Side-chain swaps in a minibinder against the thioesterase YciA

The target was the acyl-CoA thioester hydrolase YciA from Alphaproteobacteria. Its site comprised a strand running from T68 to F76, a helical stretch including G43, G44, L47 and S48, and neighbouring loop residues such as N38, D40 and F42.

Target sequence: MTDAPVTGHEVVHPGQGCSPQGELCVRTIAMPADTNQNGDIFGGWLLSQMDLAGSVFAYKTTLARNVTVAIEAMTFRKPVFVGDLVSVYGTQVRVGRTSITVRVEAWVQRRNETDIILVTDGNFTYVAIDDSGKPQPISVQSTTSV

Starting 63-residue minibinder: MKLIVEVDFTNIELGKAFLDFVDYIKEEYGPEEALELIQKLAEEFKEEAEKEGNKFKVKIYFE

Backbone model:
Amino acid sequence: MTDAPVTGHEVVHPGQGCSPQGELCVRTIAMPADTNQNGDIFGGWLLSQMDLAGSVFAYKTTLARNVTVAIEAMTFRKPVFVGDLVSVYGTQVRVGRTSITVRVEAWVQRRNETDIILVTDGNFTYVAIDDSGKPQPISVQSTTSV
Amino acid sequence: MKLIVEVDFTNIELGKAFLDFVDYIKEEYGPEEALELIQKLAEEFKEEAEKEGNKFKVKIYFE
Repeated sequence: MTDAPVTGHEVVHPGQGCSPQGELCVRTIAMPADTNQNGDIFGGWLLSQMDLAGSVFAYKTTLARNVTVAIEAMTFRKPVFVGDLVSVYGTQVRVGRTSITVRVEAWVQRRNETDIILVTDGNFTYVAIDDSGKPQPISVQSTTSV
Repeated sequence: MKLIVEVDFTNIELGKAFLDFVDYIKEEYGPEEALELIQKLAEEFKEEAEKEGNKFKVKIYFE
């Protein structure tokens, strides 16, 4: 079994095409309160939005409370500005016994523009936890069949 | 010429702090000086993360 079709269909890797890959999890507008002195949106704010999106994806997929344990290859490609429409997408990358890794893509549409651009992406790993905060095994719901 | 920052980390609050400092450095300095300052900052954050058993790794390059 492979992650790619055996039949030779072209595989679109997350973050490599001209359009978002995965499931939309968060959509918001970047606000002035989230900016530095020059009007650029803080990278920490964007990280928080991406983490929220990944956590939402993880919850929808596993139906369990989760905590973020690792972020890998988080790549800041382009700035986010006040007024940008920020859309954050999630795709399942891998599943462990208690964990799920989600590829998270942040795309923006600039004010008065029609195109969307990829600004930041990364792999976010979440661990399912029980009511006492301890890791628990997960059962992954297929998002493509439901 | 754009300065690209790629980060791996397991301590979310440390990652947020690093990224916010990166933003300030990019705003205050030219790209070559910013690269050097961010690299130095990255080494300091790596040392702090390792004290707590956390991963922190940064790749910085021009594109």

The binder's first strand paired with the target strand through backbone hydrogen bonds, while its first helix lay against the target's helix and preceding loop. All structures and effects described here come from computational models, and none was checked by experiment. Each variant was made from the running best and compared with it; all swaps were in the binder.

D20H decreased predicted affinity. In the first helix, D20 had rested against target F42 and hydrogen-bonded to the backbone of G44, whereas the variant yielded no reliable bound structure. A histidine ring may be too bulky so close to the target's main chain.

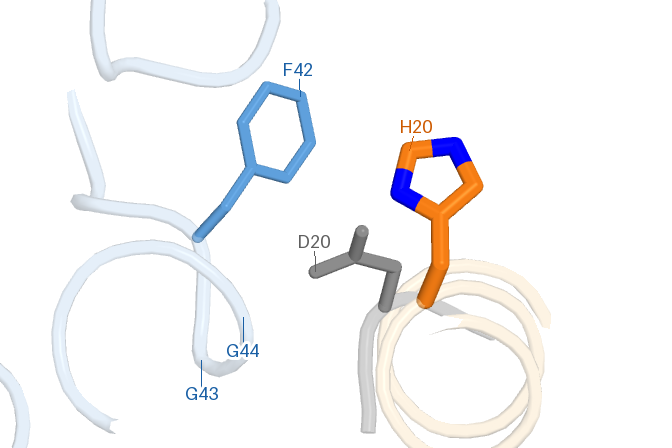
D20H near target F42, G43 and G44, with the old side chain in gray, the new one in orange and target residues in blue. Throughout, dashed lines are the polar contacts of just the one model drawn; some don't hold up in repeat predictions, and the text doesn't count them.

D8M+I12T was predicted to be damaging. Strand residue D8 had touched target E72 and hydrogen-bonded to the A73 backbone, and helix residue I12 had met T68 and I71. The variant could not be placed with confidence. Lost polar bonding, reduced hydrophobic contact or both could have been responsible.

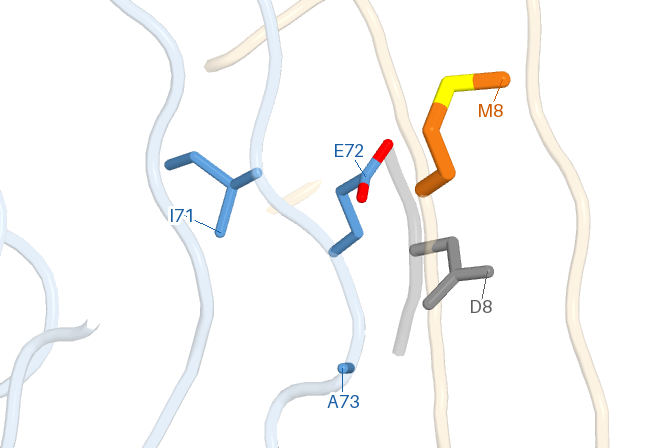
D8M beside target I71, E72 and A73.

E27M left predicted affinity about the same. Helix residue E27 had hydrogen-bonded to target N38 but lay near the like charge of D40. Methionine touched both without the bond or the repulsion, which may have cancelled out. The starting design remained the running best.

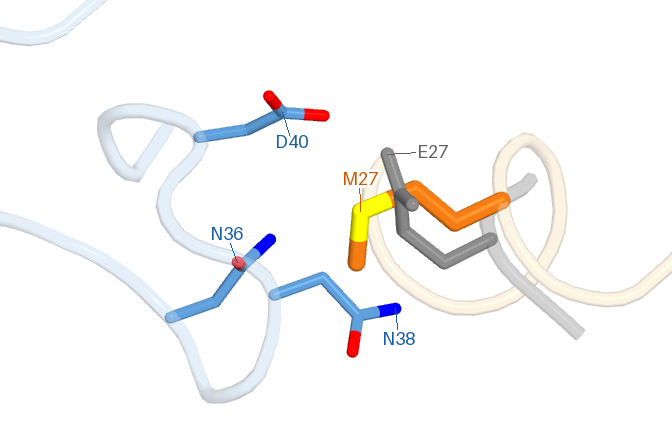
E27M with target N36, N38 and D40.

V5N+D20S was predicted to be tolerated. N5 preserved the strand's main-chain hydrogen bond with target F76, an interaction that needs no particular side chain. S20 made no lasting contact, and binder F9 lost touch with target M74. The aspartate's contacts thus seemed dispensable in this pairing, which was not carried forward.

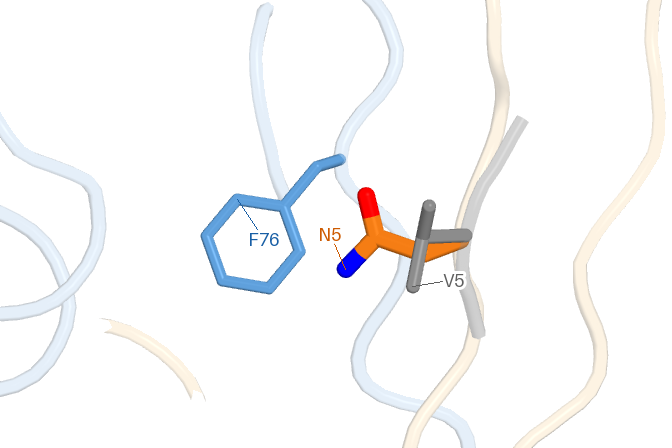
V5N next to target F76.

With D23S, predicted affinity increased, giving a new running best. Serine kept this helix position's hydrogen bond to the backbone of target G43, although binder V7 lost its main-chain bond to A73. A small neutral group may cost less to bury than a carboxylate, particularly near the loop carrying target D40.

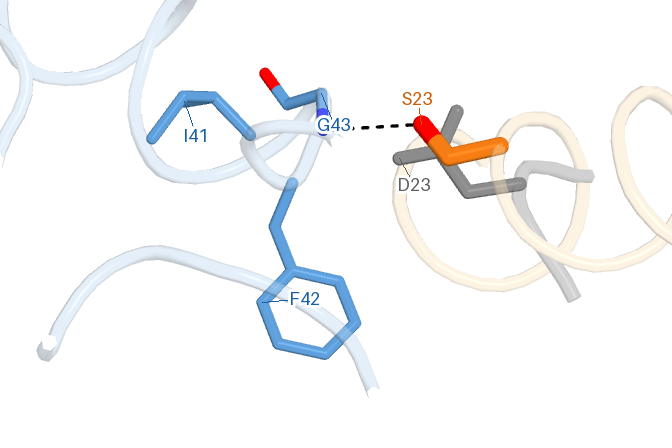
D23S alongside target I41, F42 and G43.

D8V caused a large decrease in predicted affinity, and no dependable complex emerged. Valine has no side-chain group that could replace the aspartate's hydrogen bond to the target A73 backbone, and its branching may also have crowded E72.

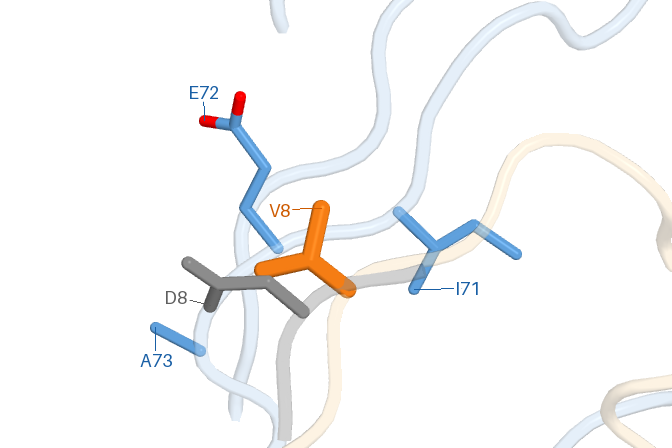
D8V facing target I71, E72 and A73.

E27D+K55H made little difference to predicted affinity and was not kept. E27 had by now been bonding to both target N36 and N38; the shorter aspartate reached neither and stayed near D40. In a binder loop, H55 gave up the lysine's salt bridge to target E72. None of these interactions appeared essential.

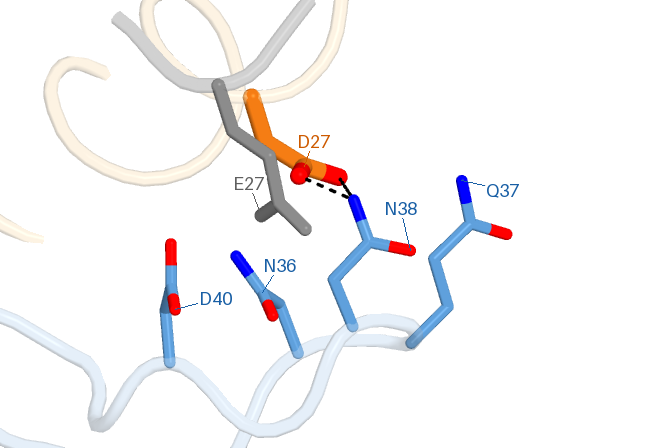
E27D with target N36, Q37, N38 and D40.

Predicted affinity fell with D20L+E28H. The parent residues had hydrogen-bonded from the helix to the target G44 backbone and to N38, respectively, but the variant's placement was uncertain. Bulk at position 20 could again have been the problem, though the swaps were not separated.

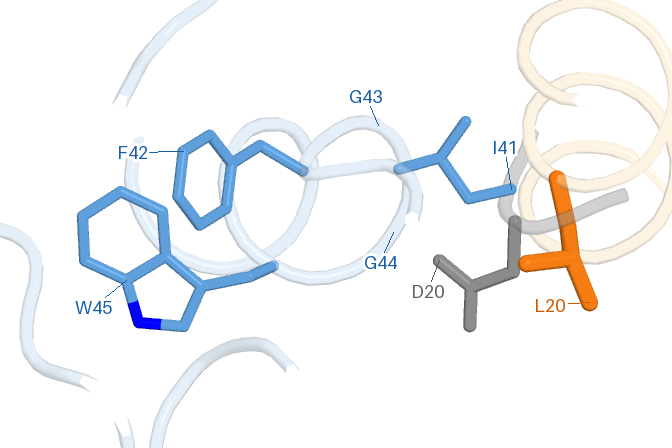
D20L amid target I41, F42, G43, G44 and W45.

F9W was predicted to be severely damaging. From the binder strand, F9 had nestled against target L47 and I71 while pairing with the I71 backbone. No credible binding arrangement was found with tryptophan, suggesting that this hydrophobic patch could not accommodate the larger ring system.

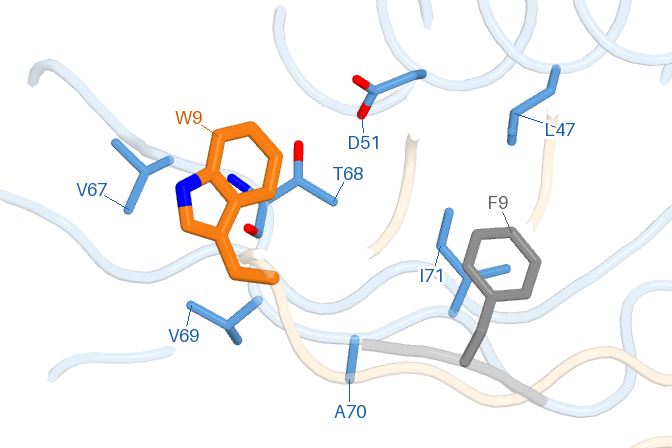
F9W, overlaid on the earlier design's pose, with target L47, D51 and V67 through I71.

K55D lowered predicted affinity. The salt bridge to target E72 disappeared, and the aspartate found no stable partner. Because the variant containing H55 had lost the same bridge without evident cost, the likelier cause was the introduction of negative charge near E72.

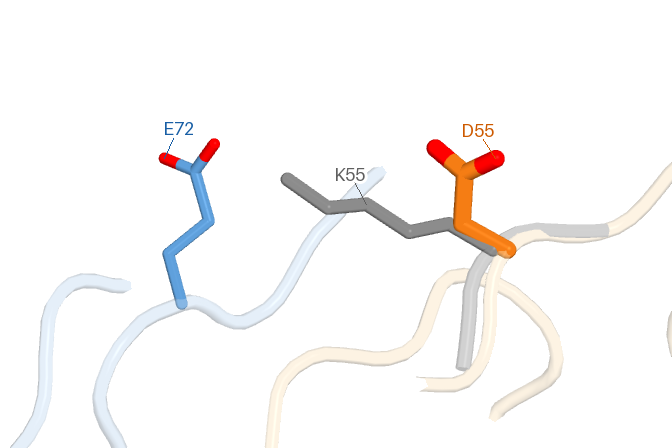
K55D and target E72.

D8S+K26M produced a large increase in predicted affinity and became the running best. S8 retained both the contact with target E72 and the hydrogen bond to the A73 backbone, and binder V7 regained its own bond to A73. In the helix, K26 had only grazed target F76, and M26 made no persistent contact. Removing a negative charge beside E72 while preserving the bond is a plausible explanation, but neither swap was tried alone.

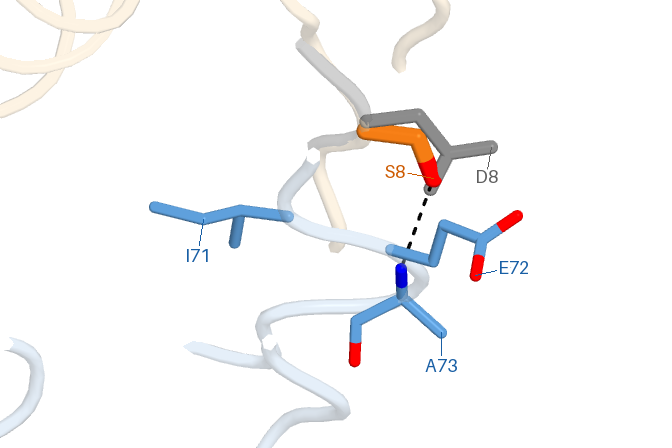
D8S against target I71, E72 and A73.

I60V was predicted to be advantageous and was carried forward. Neither residue at this position in the second strand engaged the target consistently, and the only addition elsewhere was an approach of binder K2 to the like-charged target K78. The contacts did not explain the gain.

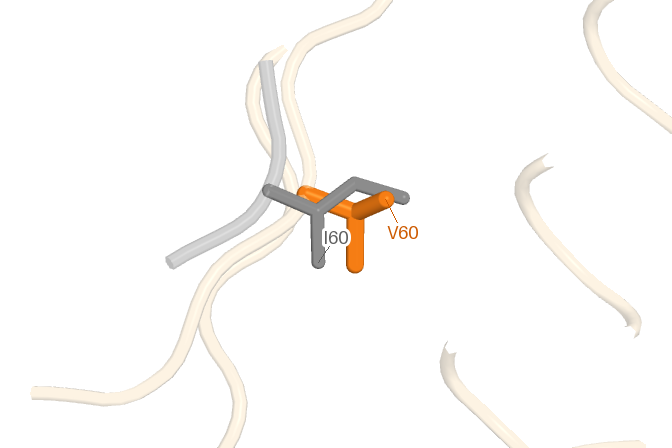
I60V, with no target residue close enough to be drawn.

For I12L, predicted affinity was essentially unchanged. Isoleucine had leaned on target T68 and I71, whereas leucine met L47 instead. One hydrophobic contact apparently substituted for another, and the running best kept I12.

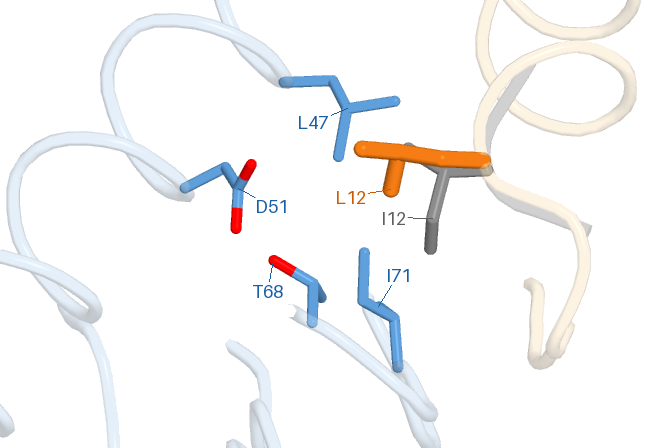
I12L among target L47, D51, T68 and I71.

K16R was predicted to be tolerated. Like lysine, arginine reached from the binder helix across target G44 and L47, and it added hydrogen bonds to the G44 backbone and S48. These brought no clear benefit, perhaps because they merely replaced bonds to water, so K16 stayed.

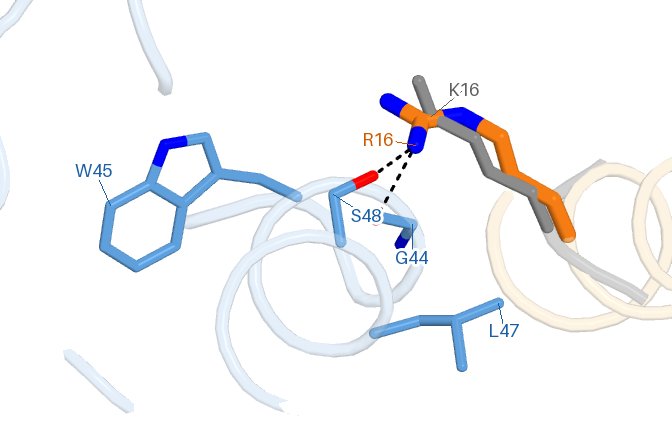
K16R with target G44, W45, L47 and S48.

F9Q sharply decreased predicted affinity. The main-chain bond to target I71 survived, but the side-chain contacts with L47 and I71 vanished, and binder E28 lost its bond to N38. A flexible polar amide was presumably a poor substitute for an aromatic ring on this nonpolar surface.

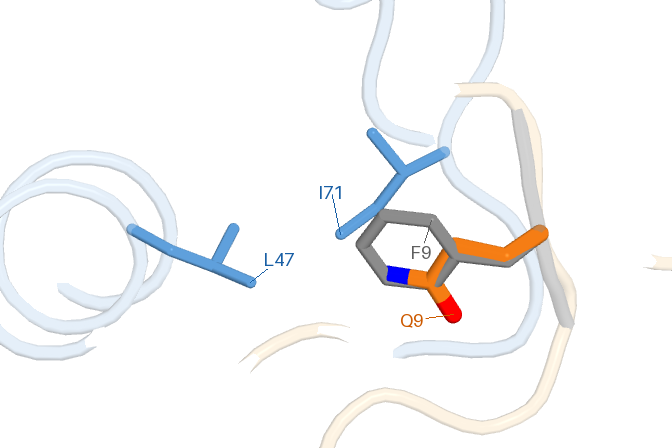
F9Q beside target L47 and I71.

F9Y was predicted to be highly damaging. Tyrosine kept the backbone pairing and touched target I71 and M74, but not L47. Meanwhile, binder I12, K16 and L19 lost contact with target I71, G44 and M74, respectively. Accommodating the extra hydroxyl seemed to disturb the seating of the binder helix.

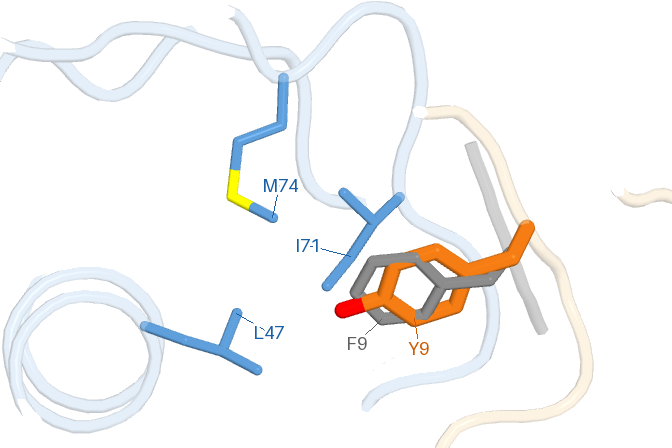
F9Y with target L47, I71 and M74.

A steep drop in predicted affinity followed F9H+L19Q. H9 still met target I71 but no longer L47. Helix residue L19 had covered G43, L47 and M74, whereas glutamine retained only G43. Both swaps put polar groups into the hydrophobic centre of the interface, and their individual costs could not be distinguished.

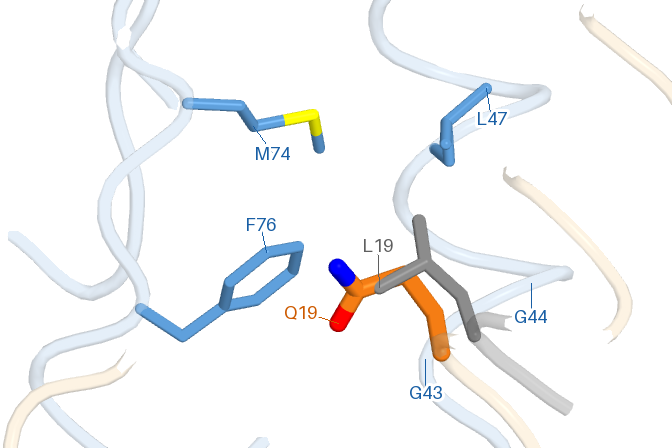
L19Q near target G43, G44, L47, M74 and F76.

D20L+E27Y reduced predicted affinity. L20 still touched target F42 but could not bond to the G44 backbone, and Y27 lay against Q37 and N38 rather than N38 and D40. Binder L19 and E28 also lost their contacts with M74 and N38, respectively. The result was consistent with crowding at position 20, although the tyrosine may have contributed.

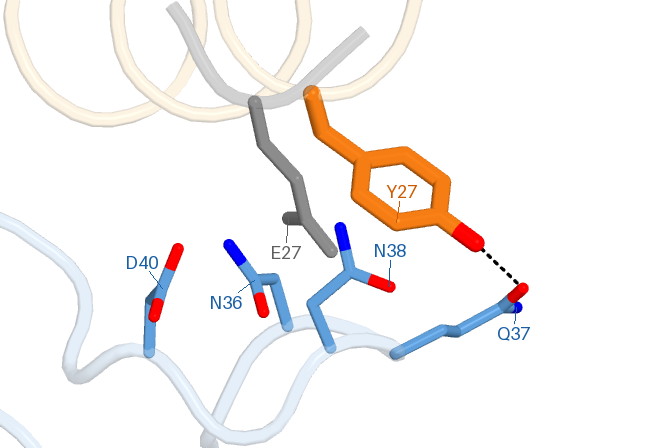
E27Y against target N36, Q37, N38 and D40.

S8R+E28Y was predicted to be strongly damaging. It replaced the side chains bonding to the target A73 backbone and N38 with much larger ones, and the complex could not be modelled reliably. Arginine might have complemented target E72, but any such attraction was apparently outweighed by a poor fit at one or both positions.

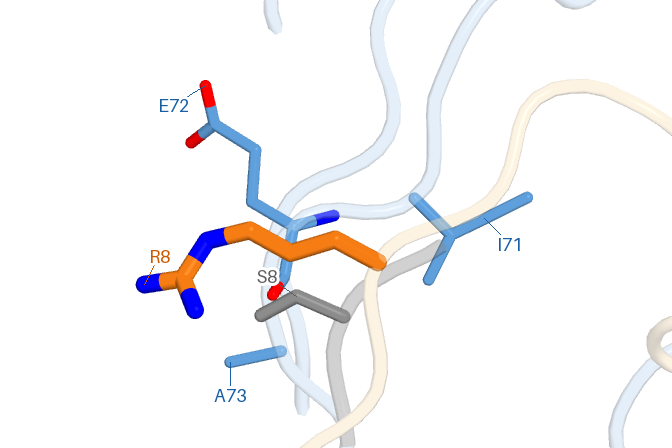
S8R next to target I71, E72 and A73.

The best design overall was the I60V variant, which carried D8S+D23S+K26M+I60V relative to the start. Its interface was modelled with confidence, and its predicted affinity was far higher than that of the starting design.

Final sequence: MKLIVEVSFTNIELGKAFLDFVSYIMEEYGPEEALELIQKLAEEFKEEAEKEGNKFKVKVYFE

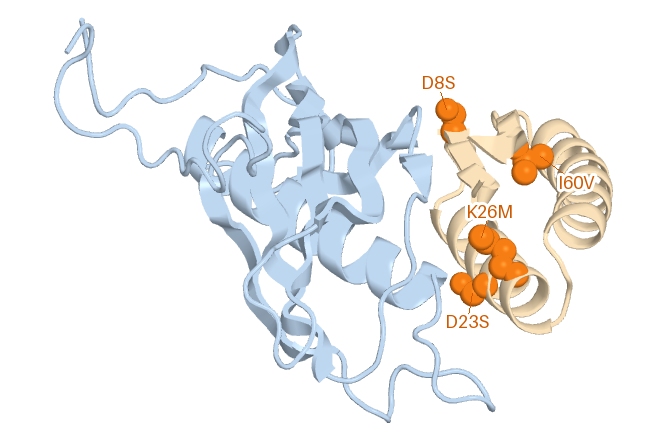
The final complex, with the target in pale blue, the binder in pale orange and side chains differing from the start as orange spheres.

Taken together, the predictions favored a binder strand paired with the target backbone at I71, A73, M74 and F76, and a hydrophobic centre built on binder F9, flanked by L19 and by isoleucine or leucine at position 12. Phenylalanine suited the target's L47 and I71 patch; larger or more polar replacements all fared much worse. Small neutral hydrogen-bonding residues were favored close to the target backbone, as serine showed at position 23 and, with K26M alongside, at position 8. Position 20 appeared to need a small polar residue, and position 16 accepted either lysine or arginine. Methionine and valine were retained at positions 26 and 60 without a clear interface role. The predictions argued against bulky or hydrophobic side chains at positions 8 and 20 and against negative charge near target E72, while extra hydrogen bonds alone did not ensure an improvement.